# A nanobody against a bacterial WG repeat-containing protein

Target sequence: MNNILYILIFSTLLFPYSDSGKLFSMETEDGKTETKQDTVEIEEKLAAVRIGDKWGYINVAGEVVIEPQFDHAHSFHEGLAVVRIGDSDSGKYGYINVAGEIAIKPQFHKANAFSEGLAHVMIGNKWGYIDREGKIVIEPQFDKAFSFKNGLALVRENDEKKDISILKESS

Starting nanobody, numbered sequentially along the chain: QVQLQESGGGLVQAGGSLRLSCAVSGITFSLAKMYWYRQAPGKQRELVAIIFEDGDTVYADSAKGRFTISRDNTKNTVYLQMDNLKPEDTAVYYCNAGRNFRRYWGQGTQVTVSS

Folding the sequences together gives this model.
């Protein structure tokens, strides 16, 4: 029987998966050097890969870390990755964390990567922006929307012929 | 010390129904996201359904309209009601819990649908 052993390589040894490790939030707080006890969420660079007809994620060693299960998957940005559950016509987009846990429920007609803490998403036929918890920060209202860069994002309002810039709200 | 224990699998004729259960201990169940996966012989494991801590659900296309995921937080148990079963639903069904950036797997329960 072919058994696939998935080993999270965050230390120098092959360990079985364990939920009894130290709290990872303490190691992420100051953002300095890693001790190889970092969590999957923080340290591992994952690449989306299609195996068969489903998408999953591999690490730099080519090992499957998040098993193929999504109908589409994007790269991780700011610790979250866009995934779709369902086919291209009726499926919905949401976001996962690096453990493959659903972080923002599949609910969007379209979704894009996080940039500067916000992501543009389509609800119905209009674009708005959400935060990392999935809370709507800018209500769906734009015909086009782009990622925030340097505190600004290009948007097109209500059949306008030109794009305008909007400022990211501080608070 | 987290344990997920599936039950309710077995042999059933096509068109029949089964209800899978997964009892969970060692985590705060009411705050966990619960998943059902399945793996058919020679196939990769695939998502079947998700139920969130607030009771919202998501279904894979293969499960829509035939399967229902539910949870009972007083019994720390997630269920999968499978109706109108087909031979292609034959697989080992796995329960999974997501909590605090960790994923926990059950041992699986066999479901066999004969024609």

All structures and outcomes here come from computation, not from experiment.

## CDR3 near target E101

Scoring of G98->N places its predicted binding below that of the parent, the best design so far. The binder's G98 only grazes target E101, and with asparagine the model finds no reliable binding arrangement. Glycine may supply clearance or a backbone shape that a side chain disturbs.

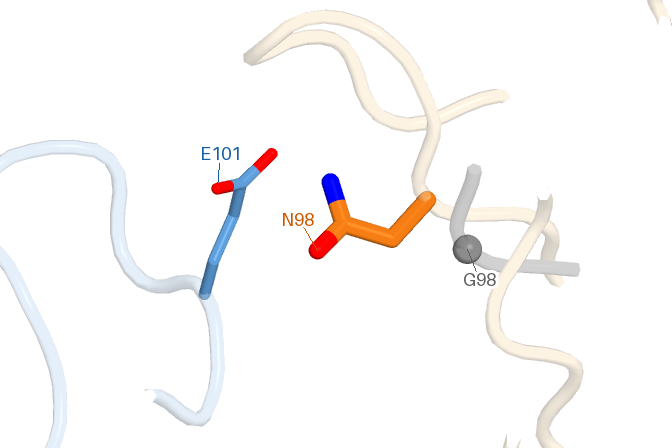
G98->N beside target E101, with the old side chain in gray, the new one in orange and target residues in blue. Here and below, any dashes link polar atoms that lie close in one sampled model; the text follows the consensus of the predictions, so the two can differ.

R102->L, compared with the parent, produces equivalent predicted binding. The arginine brushes target Y17, D19 and E101, while leucine brushes only A99. Elsewhere, binder K33 gains packing and a salt bridge with target E101, to no net benefit. The charge at binder position 102 appears dispensable, and the parent stays.

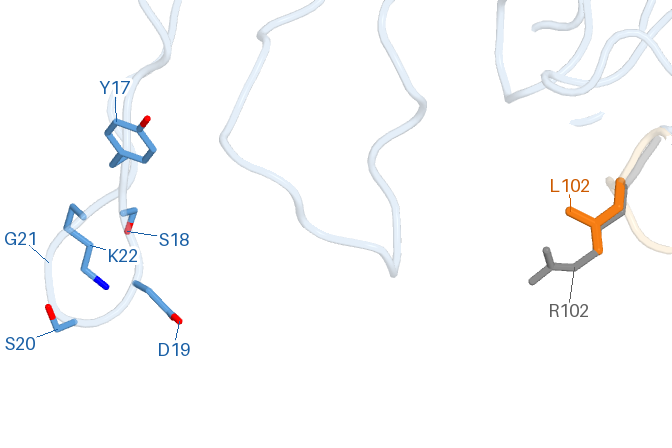
R102->L with target Y17 through K22.

## CDR1, CDR2 and the patch around target I102

Predicted affinity for Y35->Q + I50->H + R99->Q drops sharply. In the parent, Y35 hydrogen-bonds to the backbone of target I102, I50 packs against that same residue, and R99 makes a backbone hydrogen bond with target E101. The variant has no dependable placement. Polar replacements around a hydrophobic isoleucine could be costly, but the three changes cannot be separated.

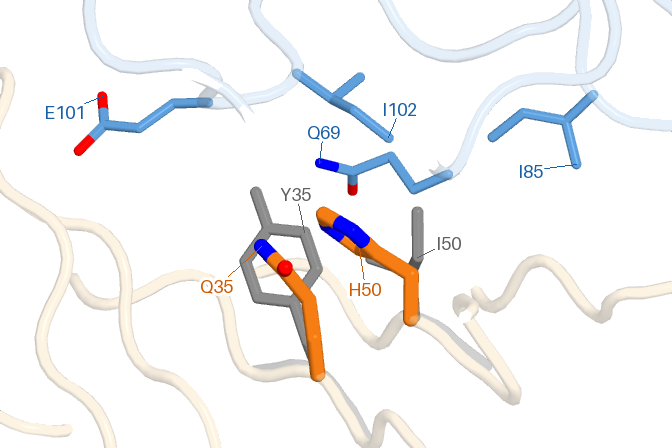
Y35->Q and I50->H with target Q69, I85, E101 and I102.

V58->G lands far below the parent in predicted binding. The binder's valine rests against target I85 and P106, and without it the complex is no longer modelled with confidence. Glycine probably leaves that nonpolar patch uncovered and also loosens the binder's strand.

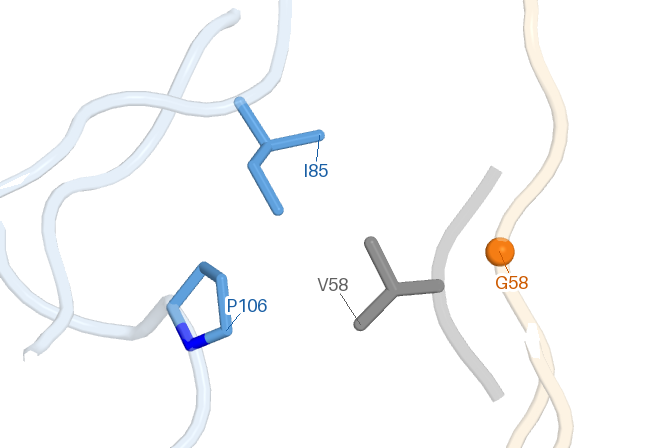
V58->G with target I85 and P106.

G55->S produces modelled binding equivalent to the parent's. Neither glycine nor serine makes lasting contact with the target, which likely explains why this CDR2 position accepts the small polar addition. The change is not kept.

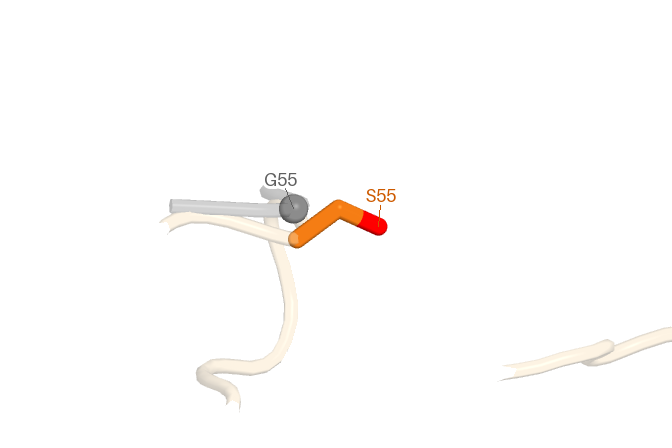
G55->S, with no target residue close enough to be drawn.

## Aromatic residues and CDR3

Predicted affinity for Y104->I stays about the same. Neither side chain engages the target consistently, so the ring seems to add little here. Binder F101 picks up packing against target V98, but the parent is retained.

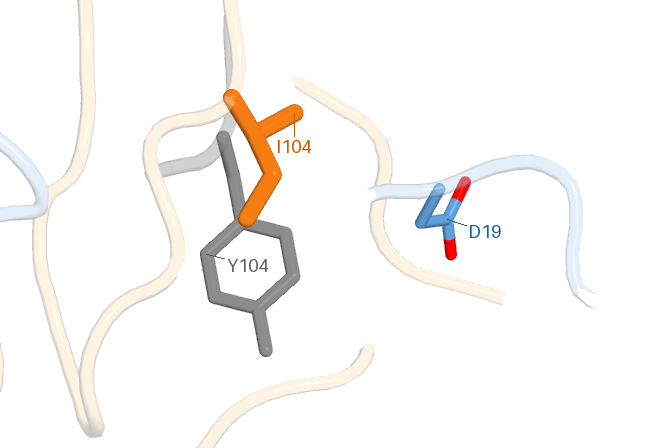
Y104->I with target D19.

Scoring of Y35->F places its predicted binding far below the parent's. Phenylalanine lacks the hydroxyl that bonds to the backbone of target I102, and no trustworthy complex emerges. The shorter ring presumably loses that link without offering anything in its place.

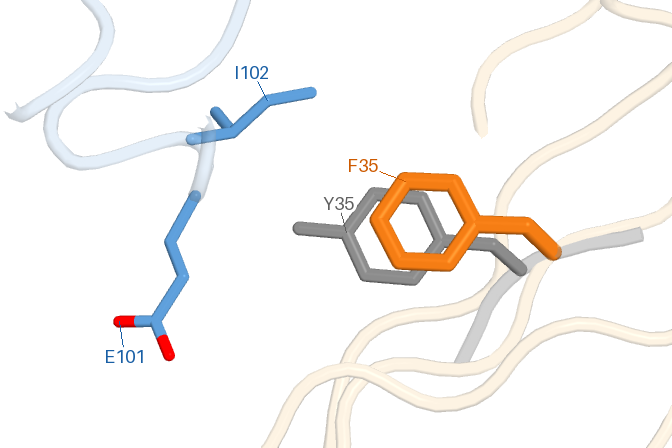
Y35->F with target E101 and I102.

G98->R produces much looser predicted binding than the parent. Where glycine just skims target E101, arginine might seem able to form a salt bridge, yet the model cannot settle on a bound position. Together with the asparagine result, this suggests that space or backbone freedom matters more here than a complementary charge.

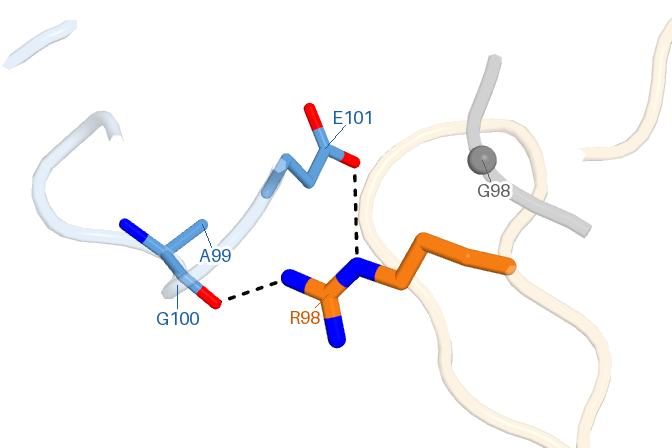
G98->R with target A99, G100 and E101.

Predicted affinity for F52->I + F101->W + R103->S falls steeply. The parent's F52 lies against target I102 and K105. Its F101 packs against target N97 and makes a backbone hydrogen bond with target E101, while its R103 bonds to the backbone of target G100. The variant's placement is uncertain, and no single change can be blamed.

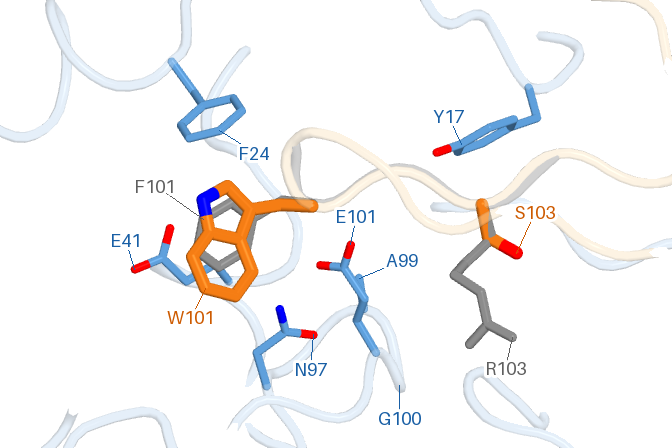
F101->W and R103->S, laid onto the parent's pose, with target residues including N97, A99, G100 and E101.

F101->L comes out level with the parent in predicted binding. Leucine preserves the packing against target N97 and the backbone hydrogen bond to target E101, and adds contact with target A99. An aromatic ring appears unnecessary here, though the parent stays.

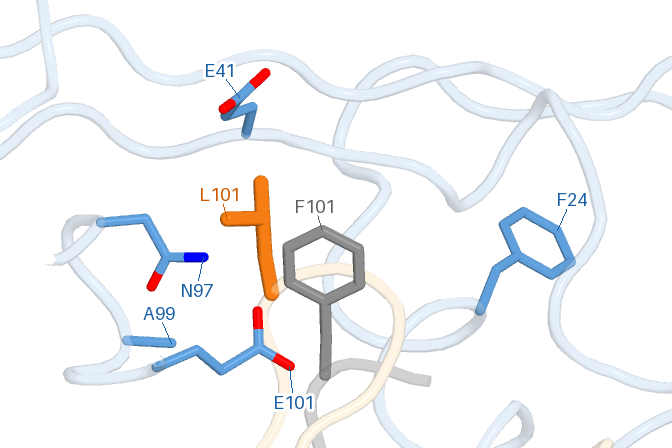
F101->L with target F24, E41, N97, A99 and E101.

R103->K produces about the same expected binding as the parent. Arginine's hydrogen bond to the backbone of target G100 gives way to lysine packing against that residue. Either long, basic side chain seems adequate, and arginine remains.

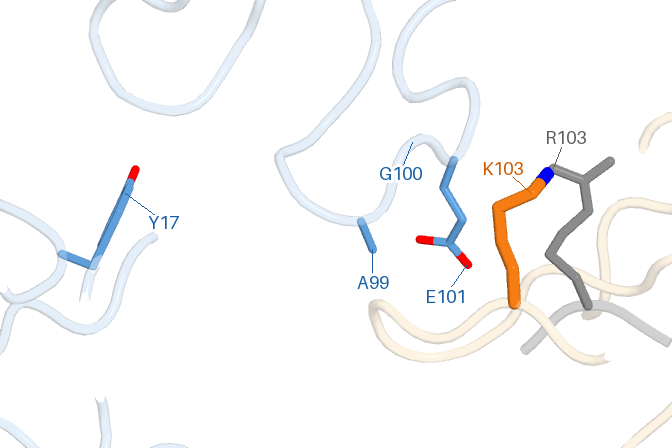
R103->K with target Y17, A99, G100 and E101.

## Facing target E101 and I102

Predicted affinity for K33->Q + G55->S + R102->L goes up. Where the binder's K33 only packs against target I102, Q33 both packs and hydrogen-bonds to its backbone. S55 stays clear of the target, and L102 lightly touches target A99 and E101. The new hydrogen bond is a plausible contributor, since the other two changes are each neutral alone, but K33->Q is not tested by itself and the gain belongs to the combination. All three changes carry forward into the new parent.

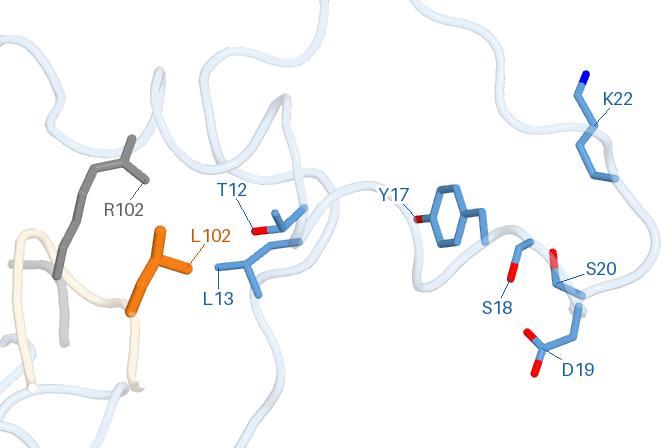
R102->L with target T12, L13, Y17, S18, D19, S20 and K22.

Scoring of I50->M places its predicted binding far below the new parent's. Isoleucine packs against target I102, whereas methionine yields no convincing complex. Both are hydrophobic, so the compact, branched shape of isoleucine is probably what suits this spot.

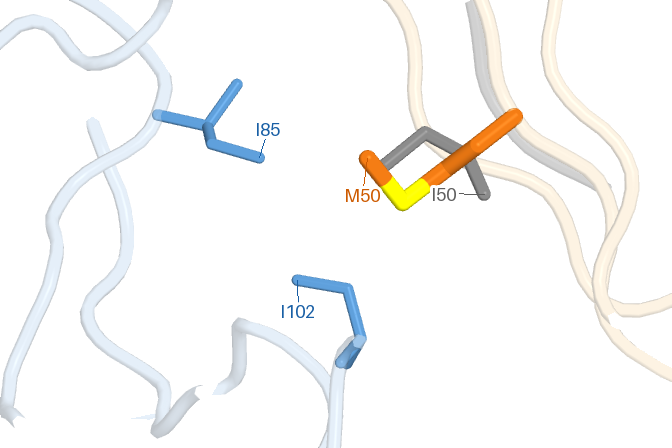
I50->M with target I85 and I102.

F101->E produces tighter predicted binding than the parent. The binder's new E101 keeps the backbone hydrogen bond with the target's own E101 but gives up the packing against target N97. That bond's persistence with phenylalanine, leucine and glutamate suggests that this position works mainly through its main chain. The contacts do not explain the gain itself. This variant becomes the parent.

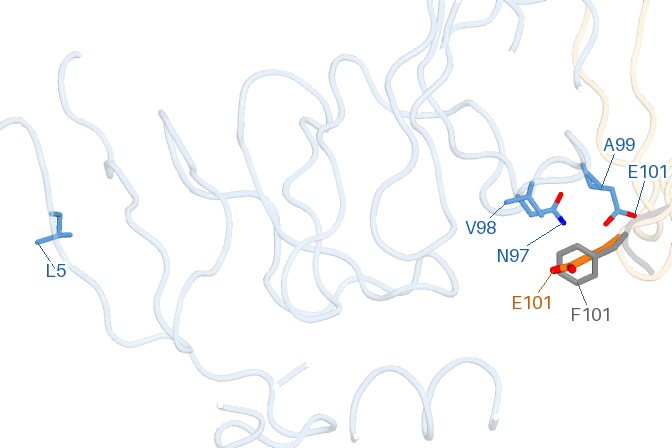
F101->E with target L5, N97, V98, A99 and E101.

Predicted affinity for Q33->N + G98->R + N100->D goes far down. In the parent, Q33 bonds to and packs against target I102, while G98 and N100 only graze target E101. No reliable arrangement is found for the variant. G98->R is heavily penalized alone in the starting design and may be enough to explain this, so little can be concluded about the other two changes.

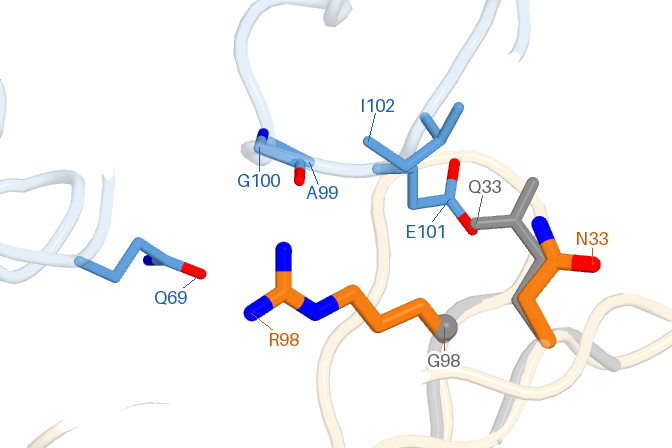
Q33->N and G98->R, laid onto the parent's pose, with target Q69, A99, G100, E101 and I102.

Y35->W lands far above the parent in predicted binding. Tyrosine's hydrogen bond to the backbone of target I102 is replaced by tryptophan packing against both target E101 and I102, while binder D61 loses its packing against target G86. The hydroxyl is therefore not indispensable. A reading that also fits phenylalanine is that position 35 must reach the target, either with a hydrogen bond or with a broader ring. The change is kept.

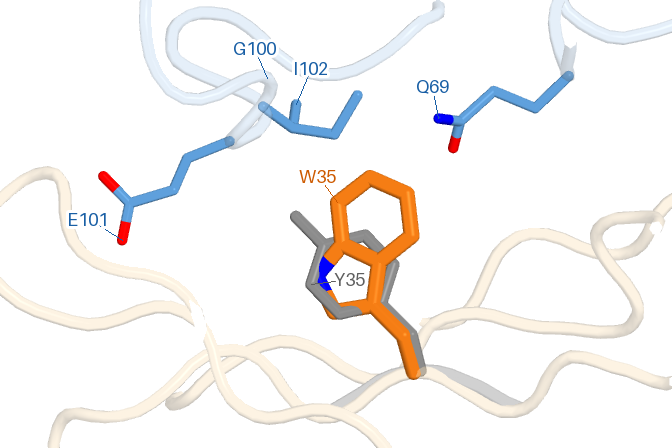
Y35->W with target Q69, G100, E101 and I102.

## The resulting interface

The best design carries K33->Q + Y35->W + G55->S + F101->E + R102->L. Its predicted binding is far better than that of the start, and its interface is modelled with confidence.

Final sequence: QVQLQESGGGLVQAGGSLRLSCAVSGITFSLAQMWWYRQAPGKQRELVAIIFEDSDTVYADSAKGRFTISRDNTKNTVYLQMDNLKPEDTAVYYCNAGRNELRYWGQGTQVTVSS

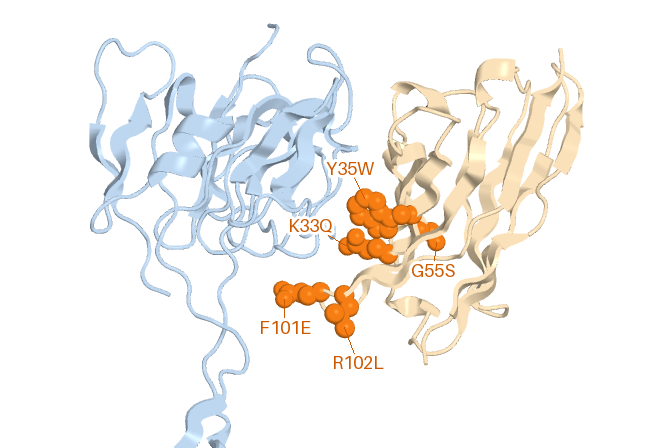
The final complex, with the target in pale blue, the binder in pale orange and the side chains that differ from the start as orange spheres.

## What this target wants from a binder

The predictions favor a close-fitting cluster around target I102, formed by binder Q33, W35, I50 and F52. They favor a broad aromatic ring at 35 and a branched hydrophobic side chain at 50, with glutamine at 33 supplying a hydrogen bond to the target backbone. Next to this cluster, valine at 58 covers target I85 and P106.

Polar contacts complete the modelled interface. Binder D54 and D56 form salt bridges with target K105, and R45 forms one with target E67. Binder Y37 hydrogen-bonds to target Q69, while Q44 and D61 bond to the backbones of target I51 and D87, although D61 also brings like charges close together. None of these binder positions is varied, so their individual importance is unknown.

In CDR3, the predictions favor glycine at 98 and glutamate at 101, with binder residues 99 and 101 making backbone hydrogen bonds to target E101. Arginine or lysine serves at 103 beside target G100, and binder positions 55, 102 and 104 tolerate the replacements tried. The predictions argue against asparagine or arginine at 98, phenylalanine at 35, methionine at 50 and glycine at 58.